The target is the putative HTH-type transcriptional regulator YdfH.

Target sequence: MTRIQSLRLRDQIVDRLREEIVCGKLSEGTPLRELPLAKRFDVSRGPIRDAILQLASEGLVEDRPNRGARVGRVWDESTRPAMVKVRRDIEVLALRQLMSQEHEIDLSPLRENLRHFELACRDEDLSAVVRLDMSFHRLLLTLSGHPALESVWLPLMGGMRLPYSRHESLMESHAEHQQIVSAIQDGQLRTALAALKANIQ
Starting binder, a minibinder of 87 residues: SERESLARDVRIFVRAQRGGPDDEEGAESRLRGLEIFLAQQERKLRESRGTASPADRALRRILIAVLRLRIAVGRRDLAELRRRNRR

Structure prediction before any mutation:
Amino acid sequence: MTRIQSLRLRDQIVDRLREEIVCGKLSEGTPLRELPLAKRFDVSRGPIRDAILQLASEGLVEDRPNRGARVGRVWDESTRPAMVKVRRDIEVLALRQLMSQEHEIDLSPLRENLRHFELACRDEDLSAVVRLDMSFHRLLLTLSGHPALESVWLPLMGGMRLPYSRHESLMESHAEHQQIVSAIQDGQLRTALAALKANIQ
Amino acid sequence: SERESLARDVRIFVRAQRGGPDDEEGAESRLRGLEIFLAQQERKLRESRGTASPADRALRRILIAVLRLRIAVGRRDLAELRRRNRR
Repeated sequence: MTRIQSLRLRDQIVDRLREEIVCGKLSEGTPLRELPLAKRFDVSRGPIRDAILQLASEGLVEDRPNRGARVGRVWDESTRPAMVKVRRDIEVLALRQLMSQEHEIDLSPLRENLRHFELACRDEDLSAVVRLDMSFHRLLLTLSGHPALESVWLPLMGGMRLPYSRHESLMESHAEHQQIVSAIQDGQLRTALAALKANIQ
Repeated sequence: SERESLARDVRIFVRAQRGGPDDEEGAESRLRGLEIFLAQQERKLRESRGTASPADRALRRILIAVLRLRIAVGRRDLAELRRRNRR
């Protein structure tokens, strides 16, 4: 297995597991054990471990030291509105910090994310859309220059599932994210904040 | 400094997310720890008025909000665990 082939294999495993988690086929709390998964996908344990680590970095999996990984929990409907409000507060603070910086911020990572986001929407690739949506918001935190915001944000996001329909609203989600980036590029703080808050549901 | 205090507290929060024993005693211990940590953050926010930047104070308010949510979830989880253990 070449290094390029190994990376594609890991990515395929990640994509399949992400979809199963998002669609509910793998329910919250399900253990993600390396040997059974390696057998299921007919691969060695290495790509499985890498896939689990990637999913944990996306907040979909809980990596528990000495206790193994499991599918992350989903916040119930009574808790979700409060979680959404806190997420909005974090990301609003990040956006204000980003747009208040005296030096020009390189927005190319956001534009590159949107390009891949649009392609994933057209392909109806729900797994990629979920990953790219999460990456977009994580990039806002990174670009804000406040690493503490990301540290607080990530555990919160682990219990939130993005509300996606496989057949509706994918391109509408892309359009919402484009509105945020366009407002940032135009220096329109109030417009960017409104677009961001409207996107966070 | 206030910024250093906040950074340390965020690191403590992140470590606290790792969890421990899933039994009733472990859940009670983690919940008590969160409640003590919340009280410390509320005190630090009150004491930082006039000395911490607006952004640092905003981040501490966010940390407090997250802790309140985690405590609410933890109380519900503990109540459910206690119901199961009565069987």

Every structure, contact and change in binding described here was computed by a model that scores predicted interfaces; none of it was measured.

The first design carried arginine 76 to serine, and it was predicted to underperform the running best, here the starting binder, by a wide margin. Arg76 sits on the binder's third helix, where it formed a salt bridge with the target's Asp76 and hydrogen bonds to the target's Ser78 and Thr79. Ser76 kept no steady contact with the target. The likely reason is that serine is short and uncharged, so it could not replace the salt bridge. The starting binder stayed the running best.

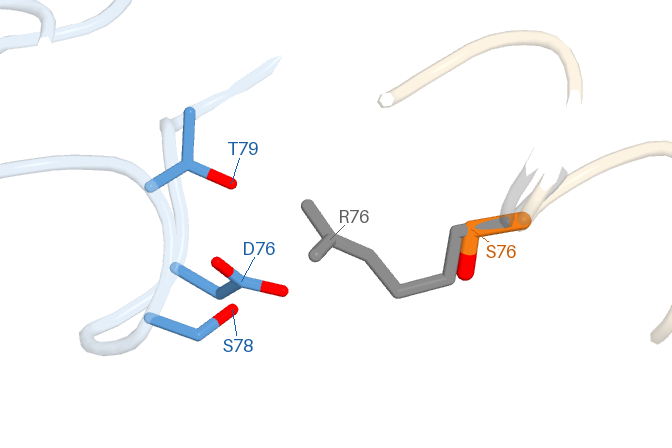
Close-up of arginine 76 to serine, with the old side chain in gray, the new one in orange and the target's Asp76, Ser78 and Thr79 in blue. Each close-up shows one of several predicted models, with close polar atoms joined by dashes; the text counts only contacts that most of the models share.

Once arginine 76 to leucine was introduced, the interaction between binder and target was predicted to weaken greatly. The same contacts to the target's Asp76, Ser78 and Thr79 were at stake. Leucine is much bulkier than serine, but the model could not place it with any confidence. Its side chain is purely hydrophobic, so it presumably had nothing to offer an aspartate or the polar residues beside it. The substitution was dropped.

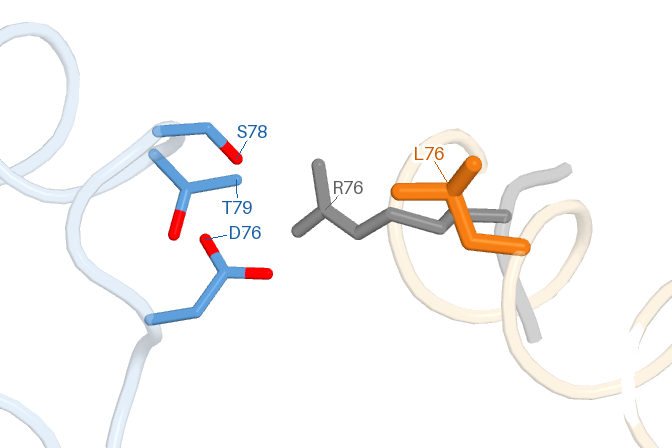
Close-up of arginine 76 to leucine, with the target's Asp76, Ser78 and Thr79.

Outcome of phenylalanine 13 to methionine: predicted to leave the complex about as stable as before. Phe13, on the binder's first helix, made only slight contact with the target's Val152, whereas Met13 rested firmly against it. Elsewhere, the binder's Leu69 gained a contact with the target's Trp75, while Arg76 lost its hydrogen bond to Thr79. Both side chains at position 13 are large and hydrophobic, which may be why the exchange mattered so little. The starting binder was kept.

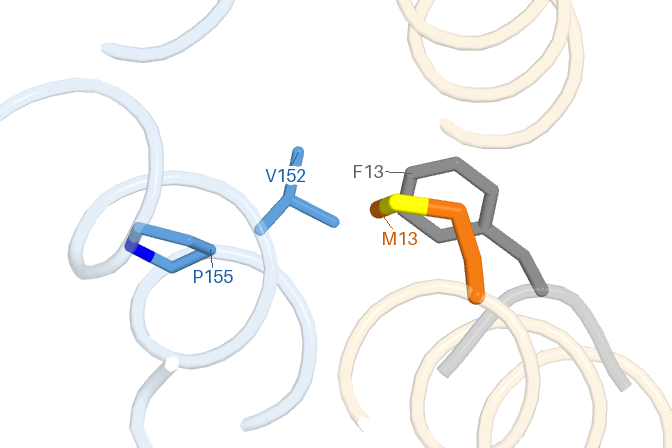
Close-up of phenylalanine 13 to methionine, with the target's Val152 and Pro155.

For the valine 10 to leucine variant, binding was expected to be far weaker than the running best's. Val10 lies on the first helix and nestled against the target's Ala148 and Val152. Leucine is just as hydrophobic and only slightly larger, yet the model gave it no reliable position. Since the polarity did not change, the extra bulk is the likelier culprit, though this is an inference. The valine stayed.

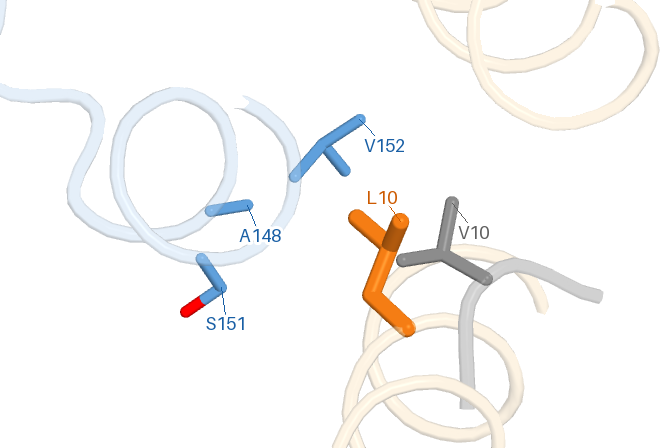
Close-up of valine 10 to leucine, with the target's Ala148, Ser151 and Val152.

The next design carried alanine 58 to arginine, and it was predicted to fall far short of the running best. Ala58, on the third helix, touched the target's Leu93, and Arg58 touched the same leucine. The listed contacts therefore do not account for so large a loss. A plausible reading is that a long, charged side chain suits a leucine poorly where a small, nonpolar one had been. The alanine was retained.

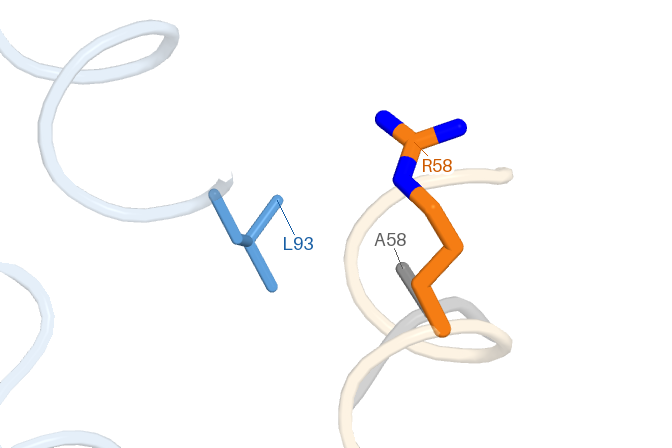
Close-up of alanine 58 to arginine, with the target's Leu93.

With arginine 18 to isoleucine in place, the interaction was predicted to persist essentially unaltered. Arg18, on the first helix, had lain against the target's Pro65, and Ile18 only grazed Asp63. Arg76 again lost its hydrogen bond to Thr79, as it had with methionine at position 13, and again the prediction hardly moved. That suggests neither the arginine's contact with Pro65 nor this one hydrogen bond carried much weight. The running best did not change.

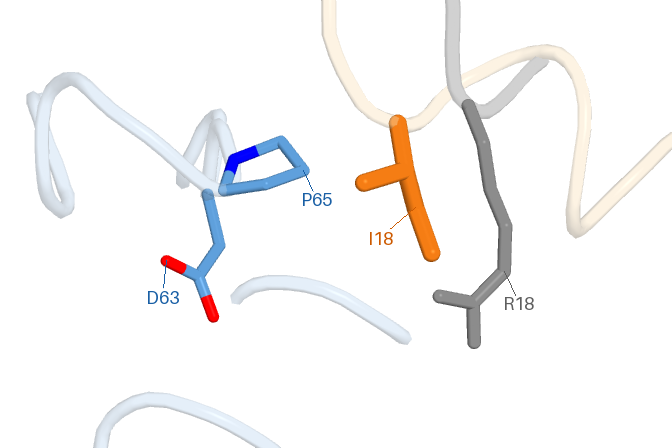
Close-up of arginine 18 to isoleucine, with the target's Asp63 and Pro65.

Outcome of glutamine 17 to glutamate: predicted to destabilize the complex severely. Gln17, one position before Arg18 on the first helix, packed against the target's Pro155. Glu17 lost that contact and made only a faint one with the target's Arg64. The two side chains are almost the same size, so the added negative charge is the probable cause. Being near an arginine evidently did not make up for it in the model. The glutamine was kept.

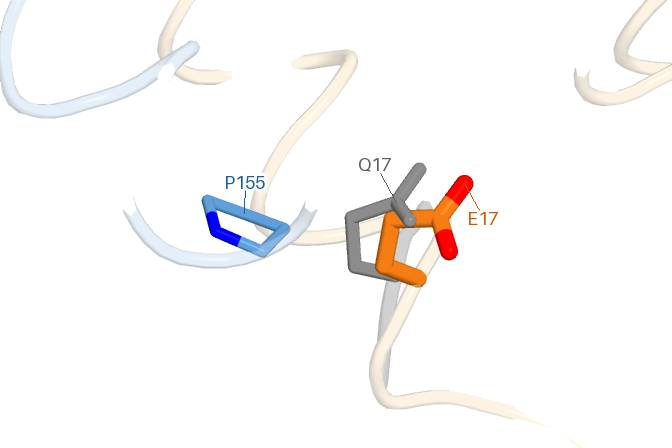
Close-up of glutamine 17 to glutamate, with the target's Pro155.

For the leucine 59 to glutamate variant, binding was expected to be on par with the running best's. Leu59, on the third helix, packed against the target's Leu149. Glu59 held on to Leu149 and added both packing and a hydrogen bond with His146, while the binder's Arg18 gained a salt bridge with the target's Asp63. The polar contact with His146 may have offset the loss of a hydrophobic side chain. Here, then, a negative charge was tolerated, but it brought no predicted gain and was not carried forward.

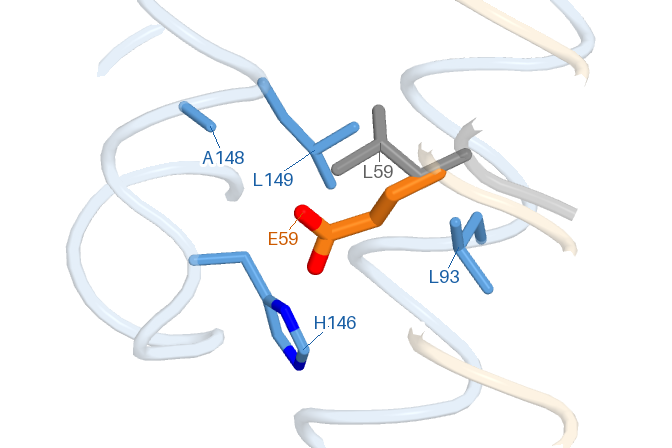
Close-up of leucine 59 to glutamate, with the target's Leu93, His146, Ala148 and Leu149.

The following design carried isoleucine 62 to arginine, and it was predicted to be much inferior to the running best. Ile62 sits on the third helix and packed against the target's Asp89, Ile90 and Leu93. The model found no trustworthy position for Arg62. Although an aspartate lies nearby, the other two neighbors are hydrophobic, and a charged side chain probably sits badly among them. The isoleucine stayed.

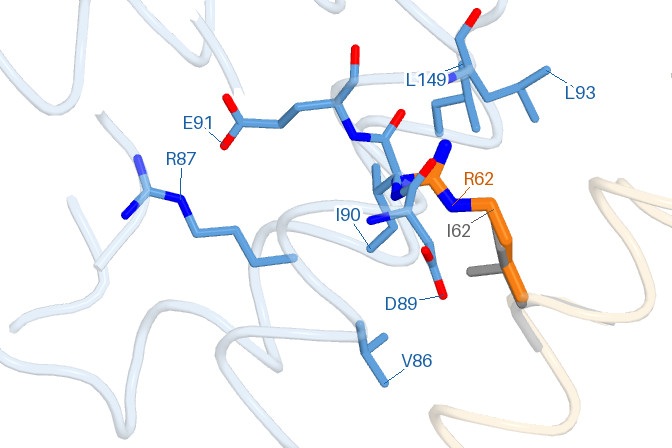
Close-up of isoleucine 62 to arginine, the variant laid onto the earlier design's pose, with target residues including Asp89, Ile90 and Leu93.

When arginine 76 to valine was introduced, the interaction was predicted to weaken greatly. As with leucine, the new side chain could not be placed confidently, and the arginine's contacts with the target's Asp76, Ser78 and Thr79 had no replacement. Serine, leucine and valine differ in size and polarity, but none carries a positive charge. That shared lack is the simplest explanation for all three results. The starting binder remained the running best.

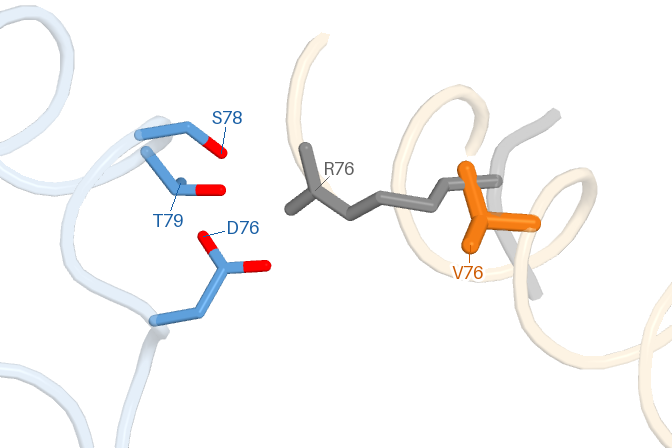
Close-up of arginine 76 to valine, with the target's Asp76, Ser78 and Thr79.

Outcome of leucine 69 to isoleucine: predicted to stabilize the complex, making this design the new running best. Leu69, on the third helix, had packed against the target's Ala82, Met83 and Val86. Ile69 kept the first two, and the binder's Val66 took up contact with Val86. Two contacts disappeared elsewhere: Ile62 with Leu93, and Val73 with Trp75. The contacts do not clearly explain the gain. It can only be said that isoleucine, a hydrophobic side chain of the same size, suited this patch in the model. Isoleucine 69 was carried into the designs that followed.

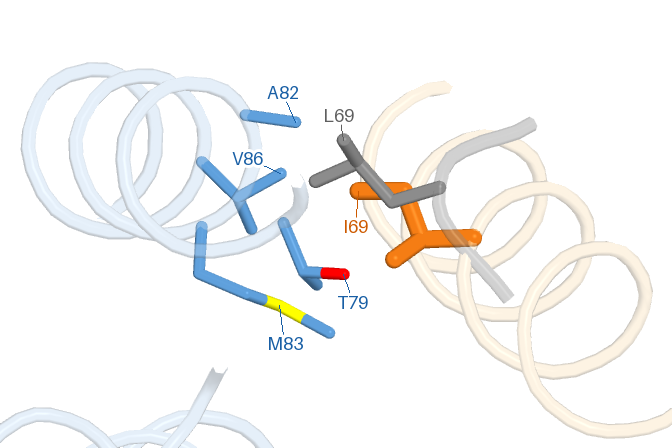
Close-up of leucine 69 to isoleucine, with the target's Thr79, Ala82, Met83 and Val86.

For the valine 14 to isoleucine variant, binding was expected to be weaker than the running best's. Val14, on the first helix, packed against the target's Ser151, and Ile14 did too. The losses were at other positions: Phe13 no longer packed on Val152, nor Val66 on Val86. Isoleucine is slightly larger than valine, and the added bulk may have disturbed these neighboring contacts. The valine was kept.

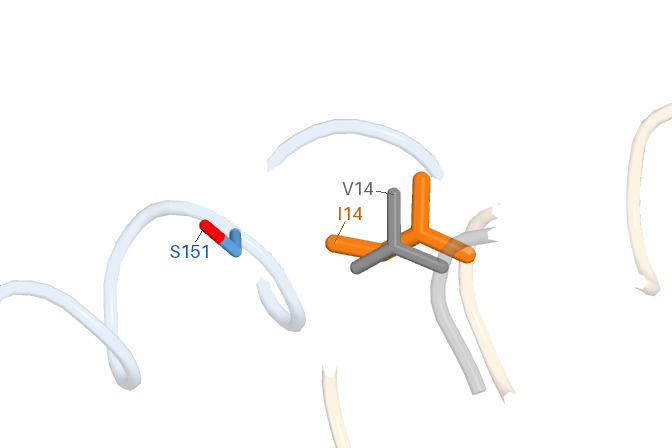
Close-up of valine 14 to isoleucine, with the target's Ser151.

The next design carried arginine 18 to leucine, and it was predicted to match the running best. In the running best, Arg18 now rested on the target's Ser57. Leu18 made only light contact with Ala56, Gly59, Val61 and Glu62. Val10 gained a contact with Ser151, and Arg76 lost its hydrogen bond to Thr79. Like isoleucine before it, leucine removed the charge at this position at no predicted cost, so the arginine's charge appears dispensable. The substitution was not adopted.

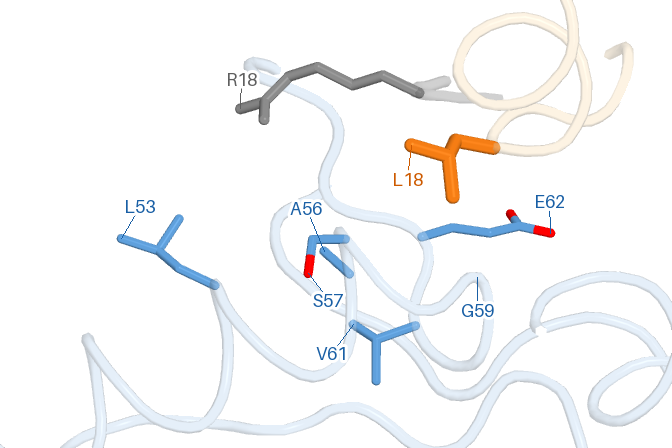
Close-up of arginine 18 to leucine, with target residues including Ser57, Ala56, Gly59, Val61 and Glu62.

Once isoleucine 69 to tyrosine was introduced, the interaction was predicted to weaken greatly. Ile69 had packed against the target's Ala82 and Met83, and Tyr69 kept only Met83. The binder's Asp22 gained a contact with the target's Arg67, but Arg76 lost its hydrogen bond to Thr79. Tyrosine is larger than isoleucine and carries a polar hydroxyl, so it was probably a poor fit beside a small alanine. Isoleucine 69 stayed.

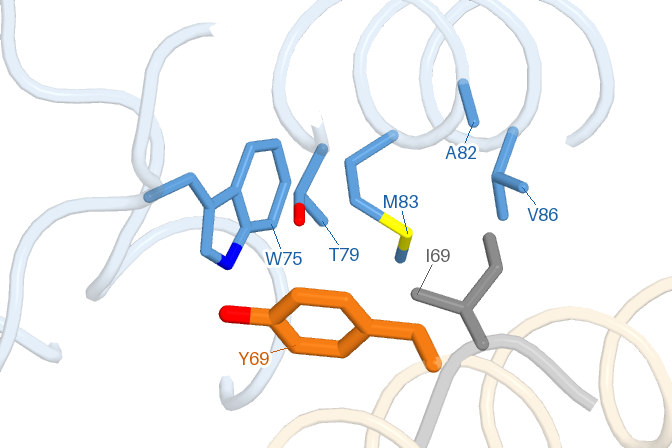
Close-up of isoleucine 69 to tyrosine, with the target's Trp75, Thr79, Ala82, Met83 and Val86.

Outcome of arginine 70 to tyrosine: predicted to stabilize the complex, and this design became the running best. Arg70, next along the third helix, had made only slight contact with the target's Trp75. Tyr70 packed against both Trp75 and Met83, and an aromatic side chain is a natural partner for a tryptophan and a methionine, which probably helped. Other contacts shifted too. Val10 reached Ser151, Val66 reached Leu156 and the backbone of Gly20 hydrogen-bonded to Arg67, while Phe13 lost Val152. Tyrosine 70 joined isoleucine 69 in the running best.

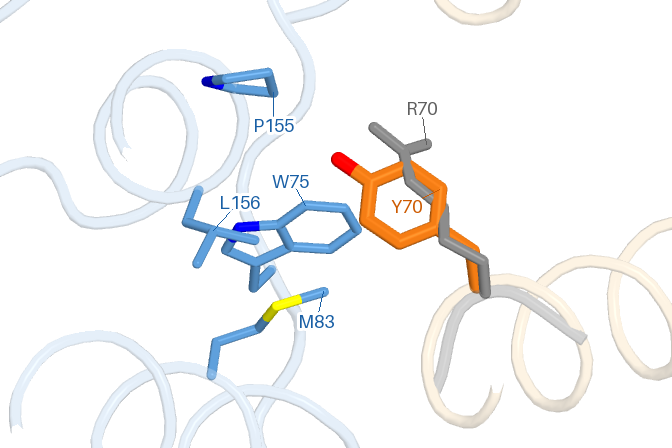
Close-up of arginine 70 to tyrosine, with the target's Trp75, Met83, Pro155 and Leu156.

For the valine 66 to leucine variant, binding was expected to be about equal to the running best's. Val66, on the third helix, packed against the target's Leu156, whereas Leu66 turned to Met83 and Val86. Arg18 gained a backbone-to-backbone hydrogen bond with Asp63, and Ala55 a contact with Gln97, but Gly20 lost its backbone hydrogen bond to Arg67. One hydrophobic contact seems to have been traded for others. The substitution was not carried forward.

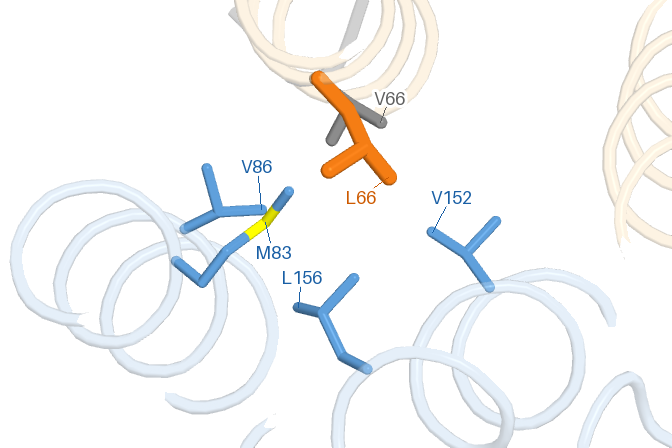
Close-up of valine 66 to leucine, with the target's Met83, Val86, Val152 and Leu156.

The overall best was therefore the starting binder with leucine 69 to isoleucine and arginine 70 to tyrosine, predicted to bind better than the start.

Final binder: SERESLARDVRIFVRAQRGGPDDEEGAESRLRGLEIFLAQQERKLRESRGTASPADRALRRILIAVLRIYIAVGRRDLAELRRRNRR

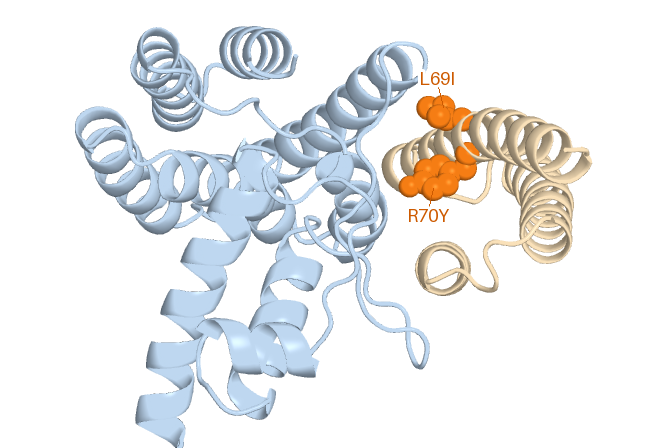
The whole final complex, with the target in pale blue, the binder in pale orange and the side chains that differ from the start as orange spheres.

What the predictions favor for this target is a binder whose third helix does most of the work. Position 76 calls for arginine, since serine, leucine and valine all failed badly there; in the final model it hydrogen-bonds to Ser78 and Thr79. Position 70 favors tyrosine against Trp75 and Met83. Position 69 wants a medium-sized hydrophobic side chain, with isoleucine predicted better than leucine and tyrosine far worse. Position 62 should stay hydrophobic beside Ile90, and position 58 is best left as alanine near Leu93; at both, arginine was the only alternative tried.

On the first helix, valine is favored at positions 10 and 14, where even slightly larger side chains were predicted to cost binding, and position 17 favors uncharged glutamine beside Pro155. Positions 13, 18, 59 and 66 tolerated the substitutions tried, which makes them reasonable places to vary a design, though none brought a predicted gain. The things to avoid are losing the arginine at 76, putting charge at 17, 58 or 62, and adding bulk at 10 or 14. Gly20, Asp22 and Asp77 also contact the target's arginines in the final model, but they were never varied, so their importance remains open.